The target, bacterial large ribosomal subunit protein bL21: MYAVVKTGGKQYRVSAGTKIKVEQLPVDVGAEVTLDQVLMIAEDGSVKLGTPLLSGAAVKAKVLSQGRGDKVNIFKMRRRKHYRKSQGHRQNFTELEITGIAG

The starting binder, a nanobody (VHH) of 124 residues: DVQLVESGGGLVQPGGSLRLSCAASGFTSSIATEGWFRQAPGKEREFIGAIIISLGIRYYAVSEKGRFTISRDNSKNTLYLQMNSLRPEDTAVYYCAAILDAYKKFEEENVDYWGQGTLVTVSS

The two are predicted to dock like this:
Amino acid sequence: MYAVVKTGGKQYRVSAGTKIKVEQLPVDVGAEVTLDQVLMIAEDGSVKLGTPLLSGAAVKAKVLSQGRGDKVNIFKMRRRKHYRKSQGHRQNFTELEITGIAG
Amino acid sequence: DVQLVESGGGLVQPGGSLRLSCAASGFTSSIATEGWFRQAPGKEREFIGAIIISLGIRYYAVSEKGRFTISRDNSKNTLYLQMNSLRPEDTAVYYCAAILDAYKKFEEENVDYWGQGTLVTVSS
Repeated sequence: MYAVVKTGGKQYRVSAGTKIKVEQLPVDVGAEVTLDQVLMIAEDGSVKLGTPLLSGAAVKAKVLSQGRGDKVNIFKMRRRKHYRKSQGHRQNFTELEITGIAG
Repeated sequence: DVQLVESGGGLVQPGGSLRLSCAASGFTSSIATEGWFRQAPGKEREFIGAIIISLGIRYYAVSEKGRFTISRDNSKNTLYLQMNSLRPEDTAVYYCAAILDAYKKFEEENVDYWGQGTLVTVSS
């Protein structure tokens, strides 16, 4: 059984136990979250598709960590990022562990 | 300006259920996050749960063990709190709150608009 969920403009294919990194959420580590924007659920050869979202479907997850998407080292980027007045987004993320799919 | 009006509070027996409503009016399209706090007598106001409206993401206080469910009817601009398996320690004034900035944590200090509160009493 898996679902496709949407958050932060991105889609994620998930099953119970899947860990995903999503756009930062203002939520504490250890909190439970419910993602209501479910695009599809697939189980036992059957597929429920939303139009575009499945009504009544939800994906439950637990916040594992809050982090920065700093895979790009600062010296690799030549510190020039500090020069920009608009300050490009630090790619902050929230790591979630999927605990259940309902719907 | 946004107005929030809670309703549905009252007296309920331990083990019972109650559904609170929060009707929003005014510039409701400006609300990013909406949620619930409660304040028991002599205690600090505490977070219960919130929904990030545009994302459809609901979250709850870590101490919450799944007895409370938040939902929102966006067509009616109405937030709900379903409370099940109520206990005497759930006795409190329950407040609806709204934050305009989606990037702010749902904390008392960040709340832009408060409702007046609705009293829930859980007693035998």

The site spanned a target loop bearing Leu25, Pro26, Val27 and Asp28, the strand from Ala31 to Leu35, and the following loop residues Asp36 and Gln37. It offered a hydrophobic patch, acidic side chains and backbone available for hydrogen bonding. The nanobody met it mainly through CDR2, with further contacts from framework Val62 and from Lys105 in CDR3. Numbering runs sequentially along each chain and follows no antibody scheme. All structures and effects on binding were computed, not measured, and may be mistaken.

## Trial 1: A102P

With A102P, the binder scored about level with the start. Ala102 in CDR3 only grazed the target's Pro26, and proline did the same. The swap was not kept.

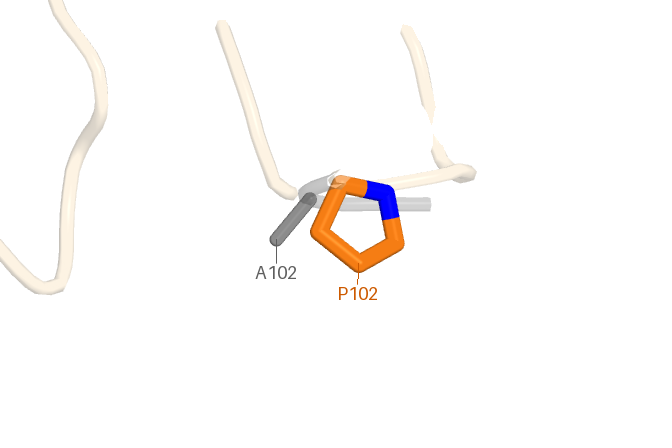
The A102P swap, with the old side chain in gray and the new in orange; target residues, blue in other close-ups, are too distant to be drawn. Only one of the repeated predictions is pictured each time, with dashes for its possible hydrogen bonds; some don't hold up in repeat predictions, and the text doesn't count them.

## Trial 2: G56R

The calculation had no real preference between G56R and the start. Gly56 in CDR2 had made a backbone-to-backbone hydrogen bond with the target's Asp36. Arginine instead formed a salt bridge to Asp36 and lay against both it and Gln37. Meanwhile, the binder's Arg58 lost its own bridge to Asp36, and its Ser54 lost a backbone hydrogen bond to Gln37. Gains and losses apparently cancelled, and glycine stayed.

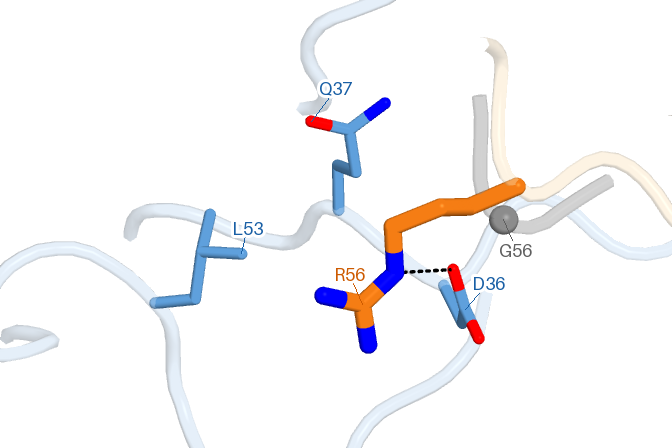
G56R, shown with target residues Asp36, Gln37 and Leu53.

## Trial 3: I57S

The I57S variant scored far below the start. Ile57 in CDR2 had nestled against Leu25, Val33 and Leu35 of the target, and with serine the binder could not be placed reliably. A small polar side chain probably left those hydrophobic residues poorly covered.

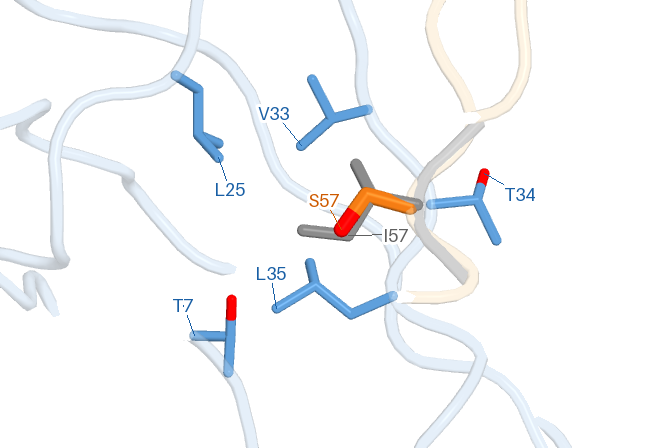
The I57S variant laid onto the earlier design's pose, with target residues including Leu25, Val33 and Leu35.

## Trial 4: I57P

I57P was strongly disfavored relative to the start. Again, no dependable binding arrangement emerged. Proline is nonpolar, but its ring lacks the reach of isoleucine and restricts the backbone, here between two binder residues that hydrogen-bonded to the target's main chain. Together, the two swaps suggested a need for hydrophobic bulk on an undistorted backbone.

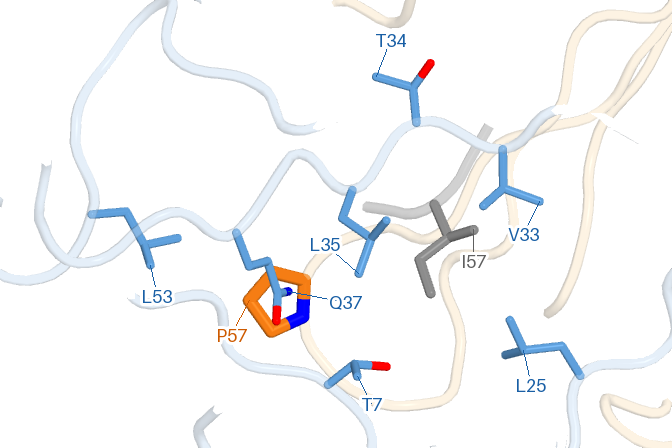
The I57P variant placed on the earlier design's pose, with target residues including Leu25, Val33, Thr34 and Leu35.

## Trial 5: Y59T

By the model, Y59T made the nanobody much less likely to bind than the start. Tyr59 in CDR2 had rested on the target's Val27 and Val33, whereas the threonine variant's position on the target was uncertain. Threonine was presumably too short to cover the same surface.

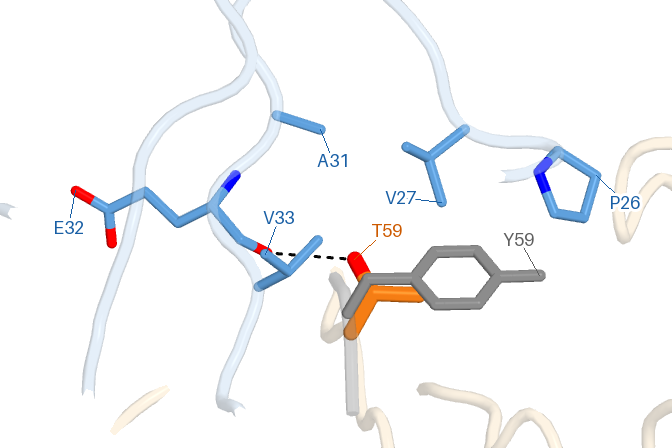
Y59T, with nearby target residues including Val27, Ala31 and Val33.

## Trial 6: T33N

The T33N swap scored below the start. The binder's Thr33, in CDR1, had no persistent contact with the target, and the variant gave no trustworthy complex, so contacts did not explain the drop. An indirect role in supporting the binding loops was one possibility.

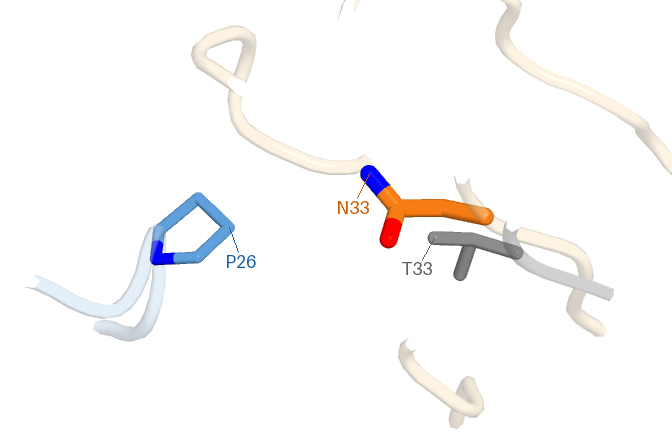
T33N in the binder, shown with the target's Pro26.

## Trial 7: K105P

The calculation disfavored K105P against the start. Lys105 in CDR3 had lain against the target's Pro26 while forming a salt bridge with Asp28. The proline variant could not be positioned with confidence. Removing the positive charge was a likely cause, although proline may also have bent the loop.

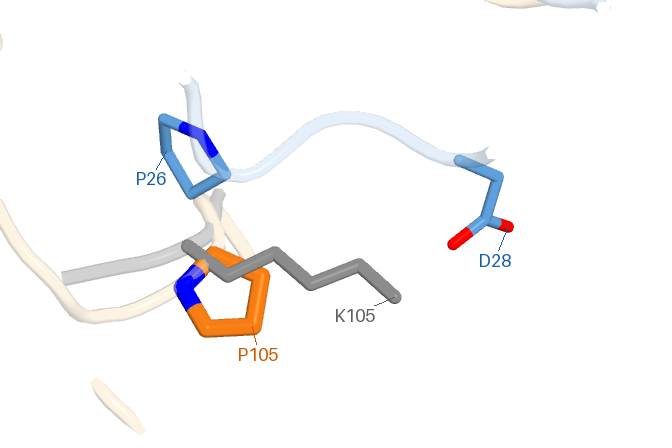
K105P beside target residues Pro26 and Asp28.

## Trial 8: V111F

The V111F swap scored above the start and became the best design so far. Neither valine nor phenylalanine at this CDR3 position kept in contact with the target, but the interface shifted elsewhere. The binder's Leu55 gained a backbone hydrogen bond to target Thr7 and a contact with Glu23, and the binder's Phe106 settled onto target Pro26. In exchange, Ser54 lost its hydrogen bond to target Gln37, and Tyr59 left target Val33. The larger side chain may have acted from within the nanobody, altering how its loops were presented.

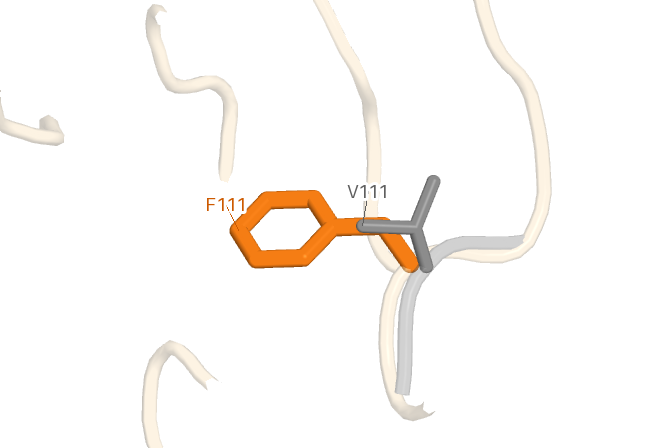
V111F, with the old binder laid onto the new pose and no target residue near enough to draw.

## Trial 9: K105F

Adding K105F left the binder far below the V111F design. Phenylalanine kept the contact with target Pro26 and reached Val27, but the salt bridge to Asp28 vanished, as did the contact between binder Leu55 and target Glu23. Both replacements for Lys105 removed its charge, which suggested that pairing with Asp28 mattered more than extra hydrophobic contact.

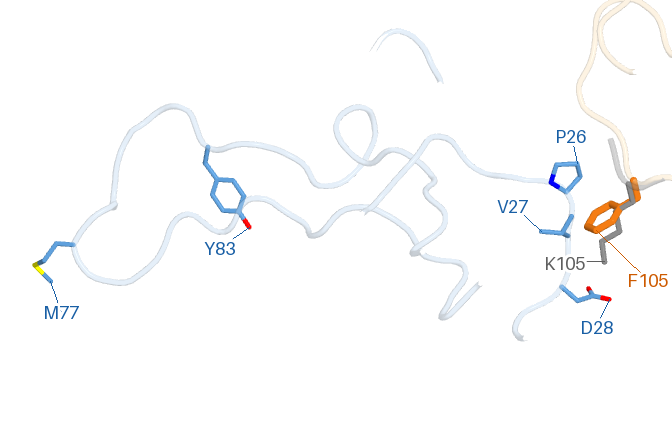
K105F, with target residues including Pro26, Val27 and Asp28.

## Trial 10: F106H

The F106H variant was, by the model, far less likely to bind than the best design so far. Phe106 in CDR3 had covered the target's Pro26 and Val27; with histidine, no reliable complex was predicted. A smaller, more polar ring was probably a poor partner for two side chains that offer no hydrogen bonds.

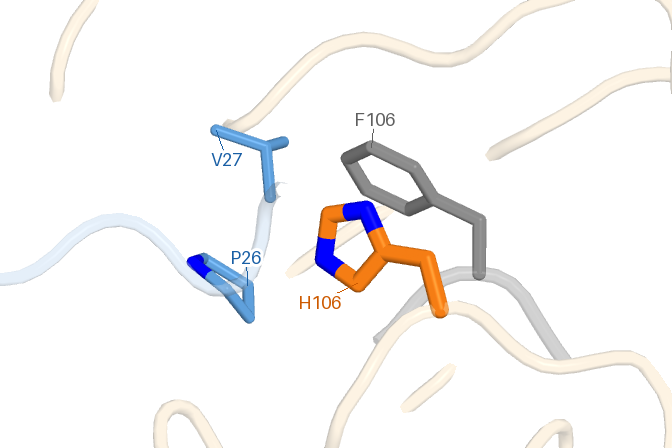
F106H beside target residues Pro26 and Val27.

## Trial 11: G56R with Phe111

Made on the V111F design, G56R scored far below that parent. As before, arginine traded the backbone hydrogen bond with target Asp36 for a salt bridge and contacts with Asp36 and Gln37. This time the binder's Lys105 lost its contact with target Pro26. The shifted interface may have had less room for a large residue, though the contacts did not fully account for the size of the drop. A swap that was neutral in one background was costly in another.

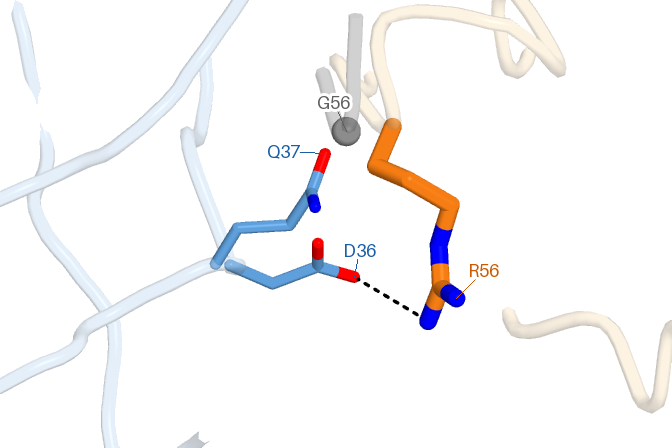
G56R, shown with target residues Asp36 and Gln37.

## Trial 12: A102P with Phe111

The calculation favored A102P over the V111F design, and both swaps were carried forward. In this background Ala102 had no lasting target contact. Proline brushed the target's Pro26, and the neighboring binder residue Tyr103 came to rest on target Gln24. With so little direct contact, proline more plausibly helped by steadying a CDR3 shape that was useful once Phe111 was present.

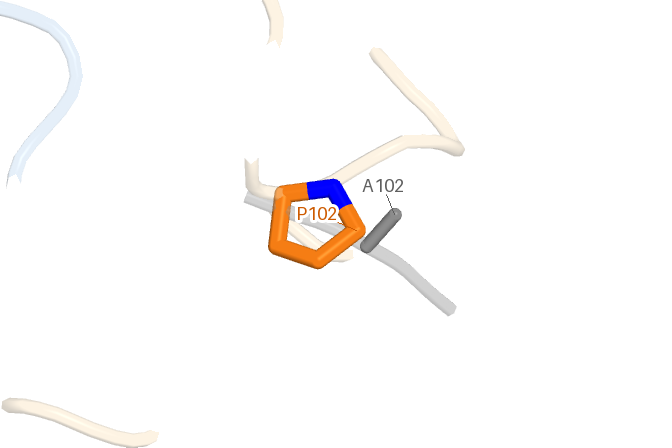
A102P, with no target residue close enough to appear.

## Trial 13: Y59F

Y59F was heavily disfavored against the best design so far. Tyr59 now sat on the target's Val27 and Ala31, and phenylalanine kept both contacts. Elsewhere, binder residues Leu55 and Tyr103 parted from target Glu23 and Gln24, respectively. Since only a hydroxyl had been removed, that group appeared to matter, although no hydrogen bond from it to the target was seen.

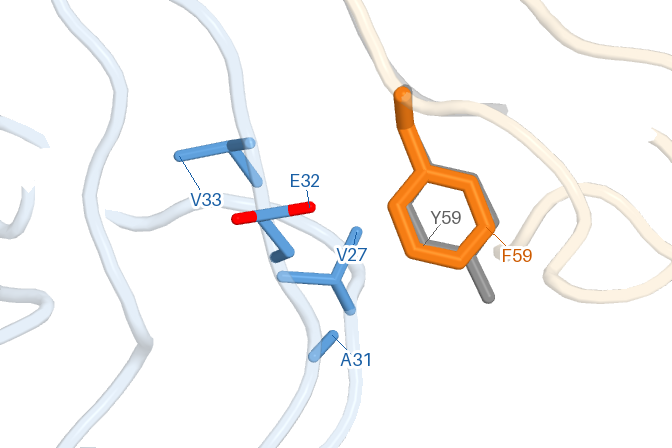
Y59F among target residues Val27, Ala31, Glu32 and Val33.

## Trial 14: S54R

By the model, S54R made the binder more likely to bind than the best design so far, and it was kept alongside V111F and A102P. Ser54 in CDR2 no longer had a stable partner on the target, whereas arginine formed a salt bridge with Glu23. That pairing of a long, positive side chain with an acid seemed to outweigh the loss of the contact between binder Tyr103 and target Gln24.

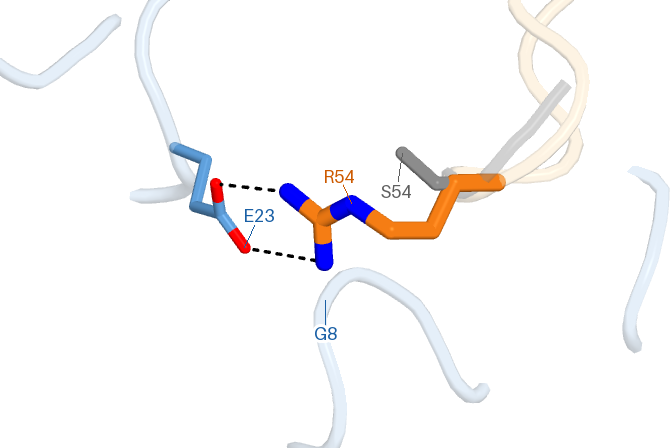
S54R, shown with target residues Gly8 and Glu23.

## Trial 15: Y59R

With Y59R, the binder scored below the design carrying those three swaps. Arginine retained tyrosine's contact with target Ala31 but gave up Val27, and binder Leu55 slipped off target Glu23. A flexible, charged chain probably covered this nonpolar surface less well. Taken with threonine and phenylalanine, it suggested that the position suited both a ring and a polar tip.

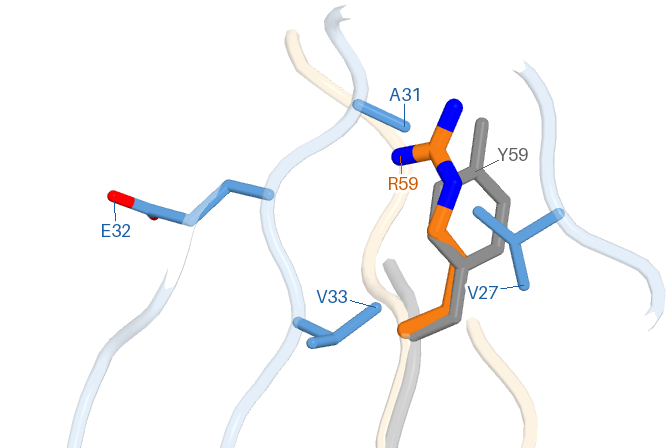
Y59R among target residues Val27, Ala31, Glu32 and Val33.

## Trial 16: I99N

I99N scored about the same as the best design so far and was not retained. Neither residue at this CDR3 position engaged the target consistently. The binder's Tyr103 gained a hydrogen bond to target Glu23 and a contact with Gln24, a reminder that added contacts need not improve a prediction.

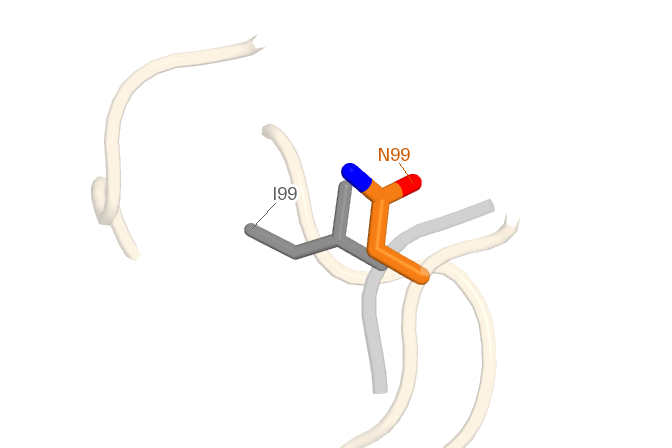
I99N, with no target residue within drawing range.

## Trial 17: I53Q

The calculation strongly disfavored I53Q relative to the best design so far. Ile53 in CDR2 had only skimmed the target's Gln37, and glutamine made no sustained contact. So small a loss did not explain the result; isoleucine may have helped hold CDR2 in shape.

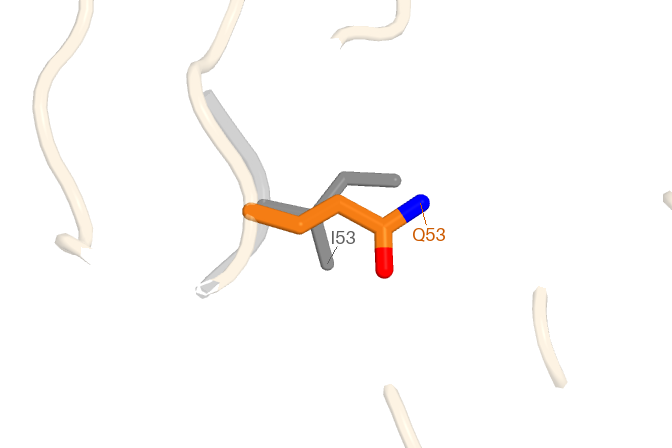
I53Q, with no target residue near enough to show.

## The final design and the target's preferences

The best design overall carried S54R, A102P and V111F. It scored far above the start, and its interface was predicted with confidence.

Its sequence: DVQLVESGGGLVQPGGSLRLSCAASGFTSSIATEGWFRQAPGKEREFIGAIIIRLGIRYYAVSEKGRFTISRDNSKNTLYLQMNSLRPEDTAVYYCAAILDPYKKFEEENFDYWGQGTLVTVSS

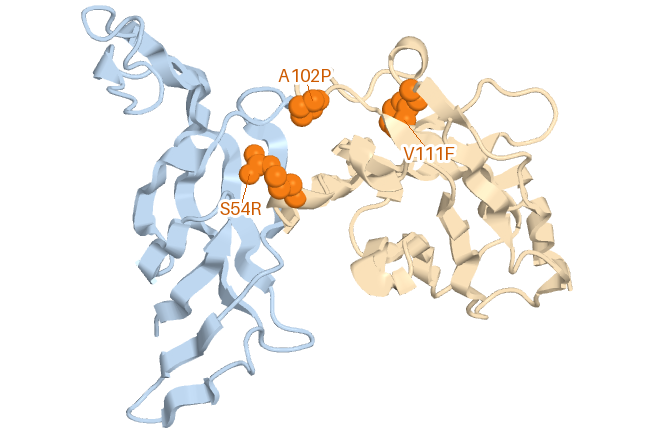
The whole final complex, with the target in pale blue, the binder in pale orange and the side chains changed by S54R, A102P and V111F as orange spheres.

The predictions favored a binder whose CDR2 paired with the target's backbone, Gly56 with Asp36 and Arg58 with Thr34, while Leu55 made a backbone hydrogen bond to target Thr7. They also favored large hydrophobic or aromatic side chains over the target's nonpolar patch: the binder's Ile57 on Leu25 and Val33, its Tyr59 on Val27 and Ala31, and its Phe106 on Pro26 and Val27. Binder Ile52, never varied, also lay on Pro26. Long, positive side chains answered the surrounding acids, with binder Arg54, Arg58 and Lys105 meeting target Glu23, Asp36 and Asp28, respectively. Phe111, and Pro102 in its presence, appeared to help indirectly.

The changes to avoid, by these predictions, were serine or proline at binder position 57, any of the tested replacements for Tyr59, a more polar ring at 106, loss of the charge at 105, and arginine at 56 once Phe111 was in place. The binder's Thr33 and Ile53 were also better left alone, despite having little or no contact with the target.